Mutating a minibinder against a Listeria acetyltransferase

The binder covers a stretch of β-strands on its target, a GNAT family N-acetyltransferase from Listeria, along with neighboring loops and helices. This surface mixes hydrophobic side chains with charged and polar ones. The 76-residue binder lays its acidic N-terminal segment on one part and its second and third helices across the strands.

Target sequence: MLKKVDTKYFPLILTSLLSSATFHPLKALELYNNNNSCTLYTTPENNGLIGVRMSRNYCEILHIAVSPSFQERGIASLMIQQIINLNSSIEIIIVETDSEAVIFYEKFGFRSIKLPSKYPNVTRFFCVYNLKNT

Starting binder: MRRDDDDDDDLSEEEREYLILLYLVEFLFEFPKSMSSKEKKRFISSLENRIKSMPDPGGPRWSSLLRYLEKAEKMR

All structures and binding outcomes here come from a model's predictions, with nothing measured at the bench. Each trial makes one mutation in the working design, the best binder so far, and is judged against it.

What happens with F27W, in the binder's second helix? Predicted affinity decreases sharply. Phe27 rests against the target's Arg111 and Val128, but with tryptophan the model cannot place the binder confidently, so there are no reliable new contacts to read. The larger ring may not fit the space. Phe27 stays.

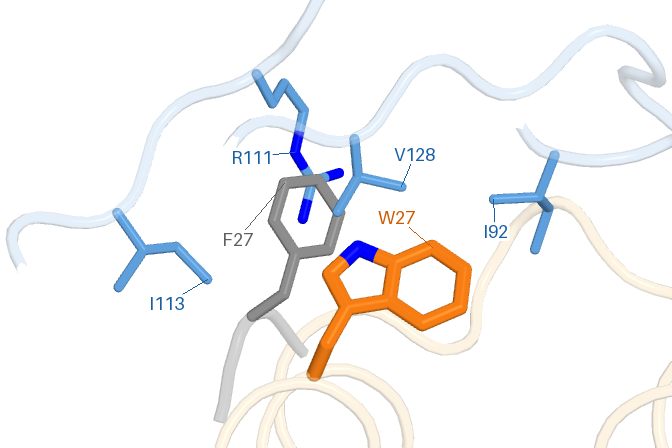
F27W near target Ile92, Arg111, Ile113 and Val128, with the old side chain in gray, the new one in orange and target residues in blue. Dashes in these pictures mark polar contacts in a single prediction; some don't hold up in repeat predictions, and the text doesn't count them.

How does R2K fare in the N-terminal loop? Predicted affinity is about the same. Like arginine, lysine hydrogen-bonds to the backbone of target Ser19 and lies along Ser20, Ala21, Thr22 and Phe23. Either long, positive side chain seems able to do this job, and the working design keeps Arg2.

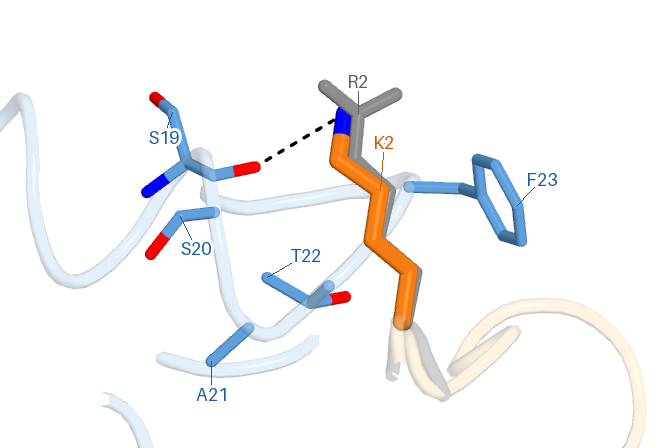
R2K beside target Ser19 through Phe23.

What does the charge reversal R16E do in the second helix? The binder is less likely to bind, by the model. Arg16 touches target Arg53 despite their like charges, so glutamate might seem a natural partner. Yet Glu16 finds no lasting contact, and binder Arg2 loses its hold on target Ser19, Ser20 and Ala21. Arginine's reach may matter more than the repulsion, and it is retained.

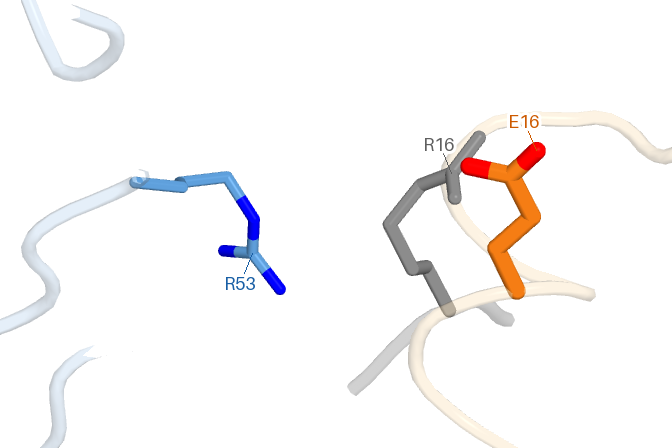
R16E with target Arg53.

And F27L, a smaller side chain in the second helix? Predicted affinity falls. Leucine keeps the contact with target Val128 and picks up Ile113 and Phe126, but leaves Arg111. Taken with the tryptophan result, this suggests that the site prefers a flat ring of phenylalanine's size, which is kept.

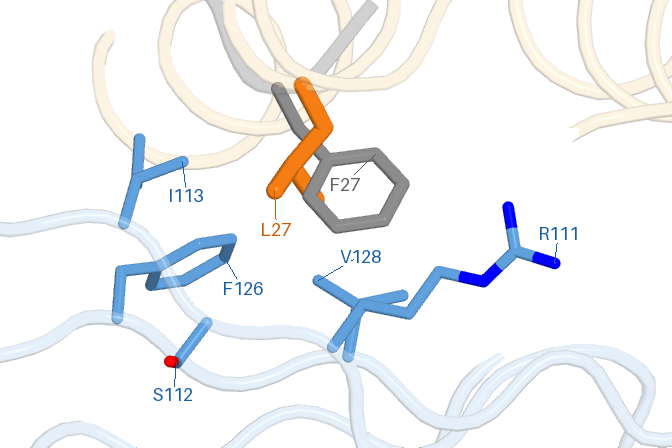
F27L among target Arg111, Ser112, Ile113, Phe126 and Val128.

What comes of S46I in the third helix? Predicted affinity increases. Serine's hydrogen bond to target Asn57 gives way to isoleucine packing against Glu91 and Ile92, and covering that nonpolar surface plausibly outweighs the lost bond. Elsewhere, binder Asp7 gains a salt bridge to target Lys118, and binder Glu17 hydrogen-bonds to Ser55 and Tyr58. Ile46 enters the working design.

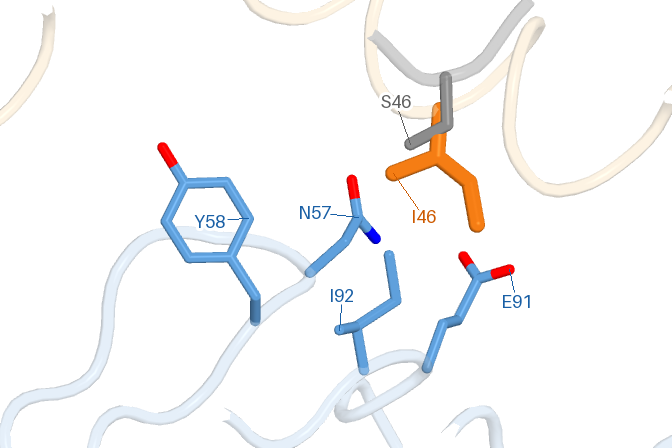
S46I beside target Asn57, Tyr58, Glu91 and Ile92.

How does the second helix respond to L21F? The model makes binding far less likely. Both side chains lean on target Tyr58, but in the mutant the distant binder residues Arg3 and Asp4 lose hydrogen bonds to target Thr22, Phe23 and His24. The bulkier ring may shift how the whole binder sits. Leu21 remains.

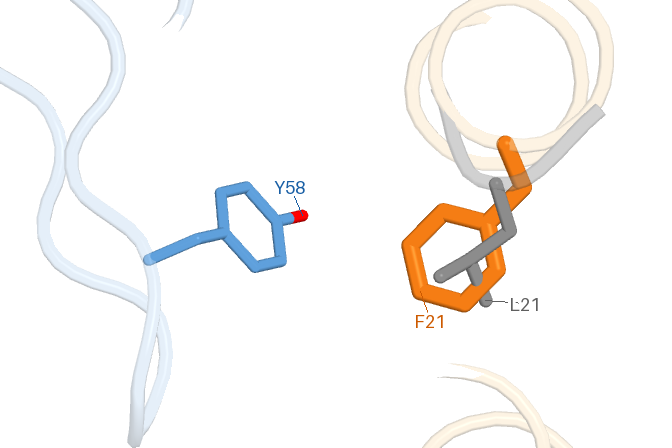
L21F with target Tyr58.

What about F31H, in the loop after the second helix? Predicted affinity rises substantially. Phe31 touches target Arg111, Ser112 and Ile113; histidine stays against Arg111 and hydrogen-bonds to the backbone of Ser112. A ring with polar atoms appears to suit this exposed stretch of strand, even though binder Ser34 and Glu39 lose polar links to Arg111. His31 is carried forward alongside Ile46.

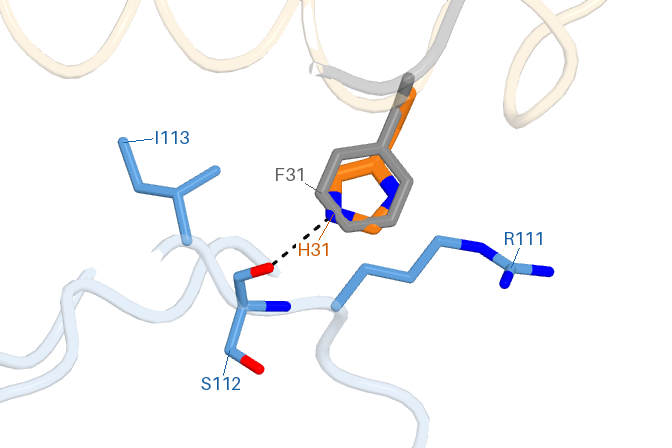
F31H against target Arg111, Ser112 and Ile113.

What is the effect of L19R in the second helix? The model sees little change in the likelihood of binding. Leu19 has no consistent contact with the target, whereas arginine forms a salt bridge with target Glu96. An exposed ion pair may barely repay the cost of displacing water and ordering a flexible side chain. The mutation is not adopted.

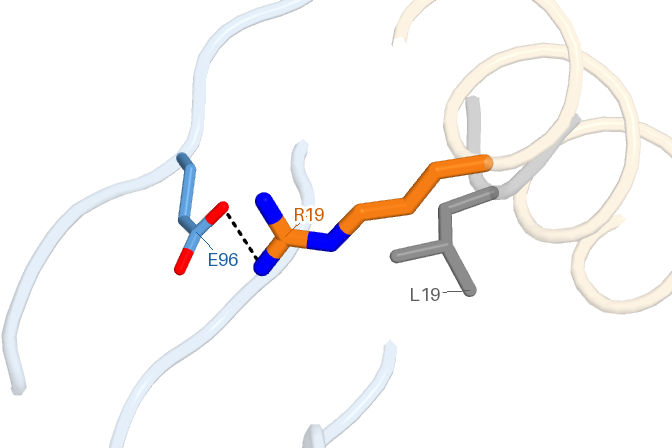
L19R with target Glu96.

What does I46S do, now that the binder carries His31? Predicted affinity drops steeply. Ile46 by now touches target Asn57, Glu91 and Ile92, and serine offers only its hydrogen bond to Asn57. Binder Phe43 also loses contact with target Val128. The predictions thus favor isoleucine with either residue at position 31, and it stays.

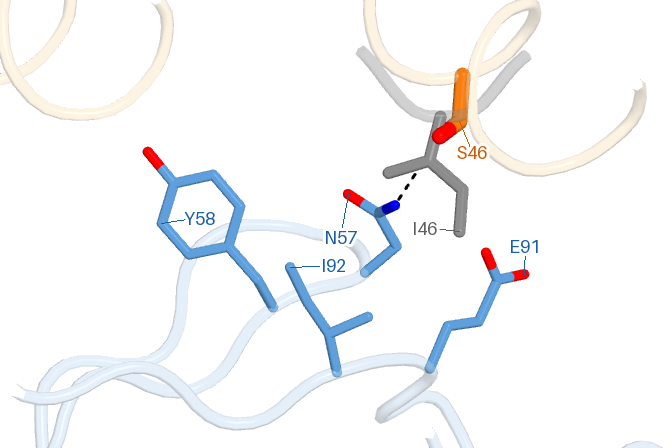
I46S near target Asn57, Tyr58, Glu91 and Ile92.

How does F43M, one helical turn away, turn out? The binder becomes less likely to bind, by the model. Phe43 spans target Ile92 and Val128, while methionine reaches only Ile92. The narrower, flexible chain probably covers this hydrophobic patch less completely, so the working design holds on to Phe43.

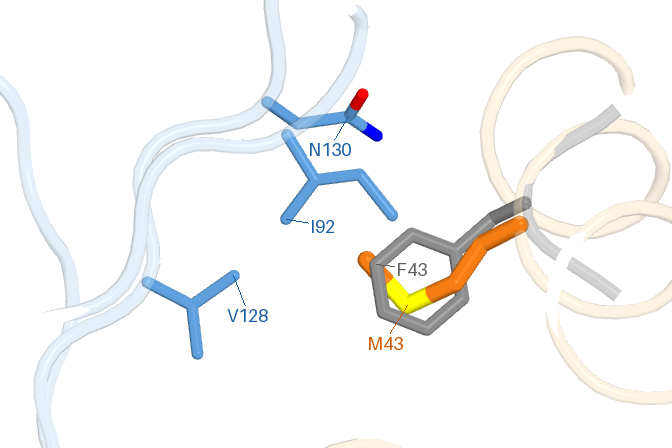
F43M among target Ile92, Val128 and Asn130.

Next door, what follows from R42Y? There is a large decrease in predicted affinity. Arg42 lies against target Glu91 and forms a salt bridge with it. Tyrosine hydrogen-bonds to Glu91 and also touches Asn130 and Lys132, but it is neutral. Those extra contacts apparently cannot replace this charge pair, and Arg42 is kept.

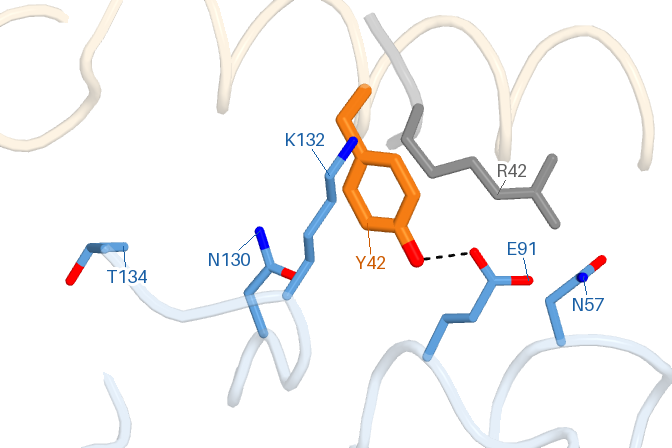
R42Y with target Asn57, Glu91, Asn130, Lys132 and Thr134.

Does E39D, also in the third helix, make a difference? Predicted affinity holds roughly level. Glu39 only brushes target Asn130 and Lys132, and aspartate is just as loosely placed near Asn130 and Asn133. With the charge preserved at the rim of the interface, length seems unimportant. Glu39 remains.

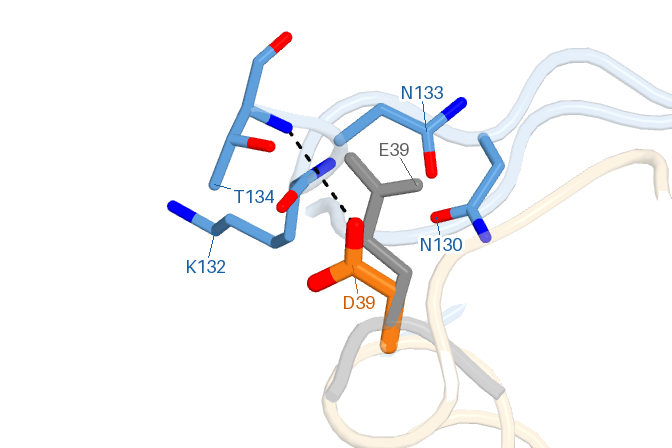
E39D near target Asn130, Lys132, Asn133 and Thr134.

What happens when D6N removes a charge from the first helix? The binder is about as likely to bind as before, by the model. Asp6 touches target His24, whereas Asn6 merely grazes Glu96, and binder Asp4 gains a salt bridge to target Arg124. This acidic segment seems able to rearrange at little cost. The working design keeps Asp6.

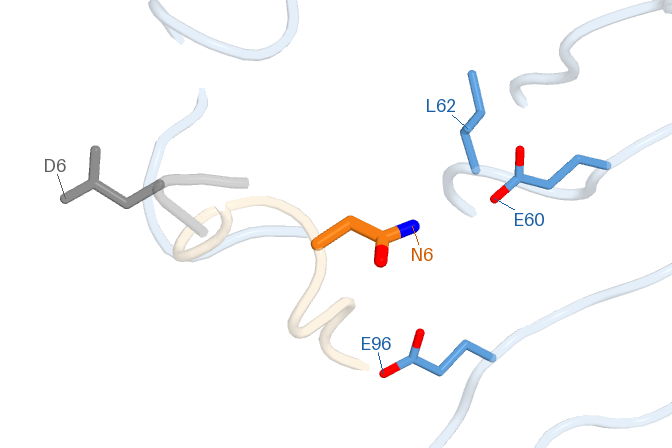
D6N with target Glu60, Leu62 and Glu96, the old binder laid onto the new pose.

Where does E26I, in the second helix, leave the binder? Predicted affinity is essentially unchanged. Glu26 hardly reaches target Ile113; isoleucine settles against it and binder Phe27 joins in, while binder Leu21 leaves target Tyr58. The gain and loss may cancel, though the contacts do not settle this. Glu26 stays.

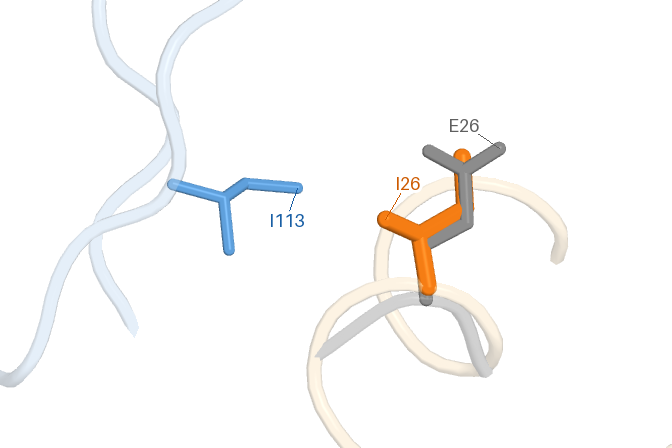
E26I with target Ile113.

What does M35F do in the loop before the third helix? By the model, the binder is much less likely to bind. Met35 nestles against target Asn130, which phenylalanine scarcely touches. Binder Arg50 also ends up near a like charge, target Arg56. A rigid ring may be awkward in this loop, but these modest changes do not fully explain the drop. Met35 is retained.

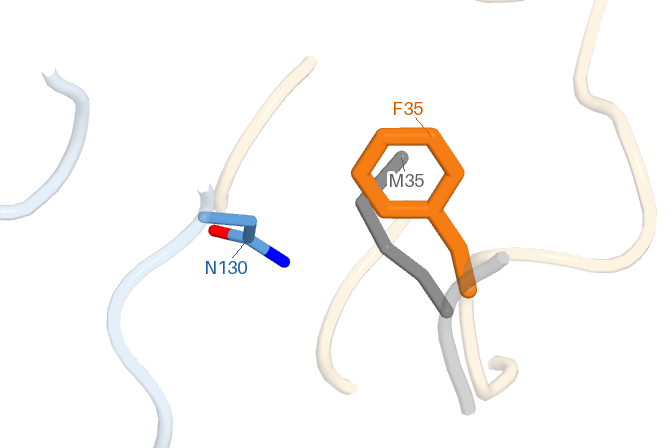
M35F with target Asn130.

And what of F43S in the third helix? Predicted affinity decreases greatly. Serine gives up both Ile92 and Val128 on the target and only skims Asn130, while binder His31 and Ser34 come away from target Arg111. The order of phenylalanine, then methionine, then serine fits a need to cover the hydrophobic patch. Phe43 stays.

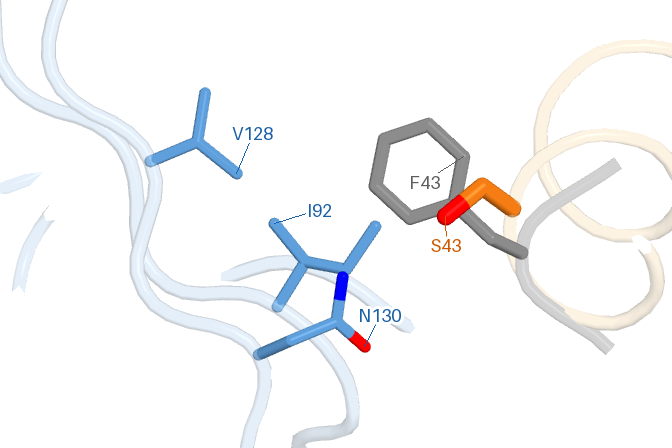
F43S near target Ile92, Val128 and Asn130.

The best design overall carries F31H/S46I. It is far more likely to bind than the starting binder, by the model, and its interface is predicted with confidence.

Final binder: MRRDDDDDDDLSEEEREYLILLYLVEFLFEHPKSMSSKEKKRFISILENRIKSMPDPGGPRWSSLLRYLEKAEKMR

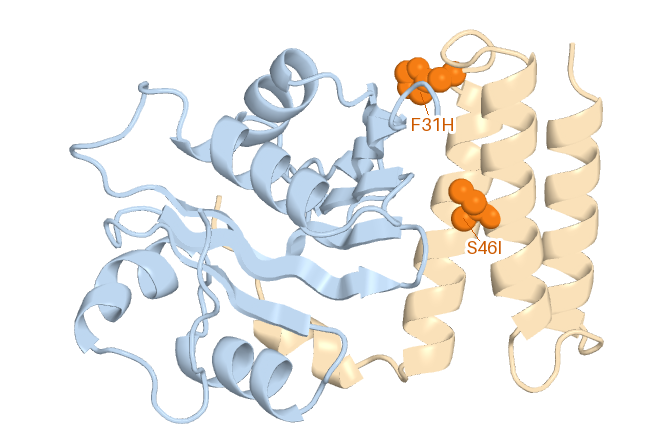
The final complex, with the target in pale blue, the binder in pale orange and the side chains changed from the start as orange spheres.

On this target, the predictions favor well-fitted hydrophobic side chains over the strands: phenylalanine at binder position 27 against Arg111 and Val128, phenylalanine at 43 across Ile92 and Val128, isoleucine at 46 against Glu91 and Ile92, and leucine at 21 on Tyr58. Around these, they favor histidine at 31 to reach the Ser112 backbone, arginine at 42 to pair with Glu91, and flexible methionine at 35 beside Asn130. Arginine is also preferred to glutamate at 16, where it pairs with target Glu60 in the final model. Binder Arg3, Asp4 and Asp5 hydrogen-bond to the target's Ala21 to His24 stretch, though none of the three is tested by mutation.

The predictions argue against larger or stiffer aromatic replacements at 21, 27, 35 and 42, and against smaller side chains at 27, 43 and 46. Positions 2, 6, 19, 26 and 39 tolerate the substitutions tried, and the new contacts made at 19 and 26 bring no clear gain in predicted affinity.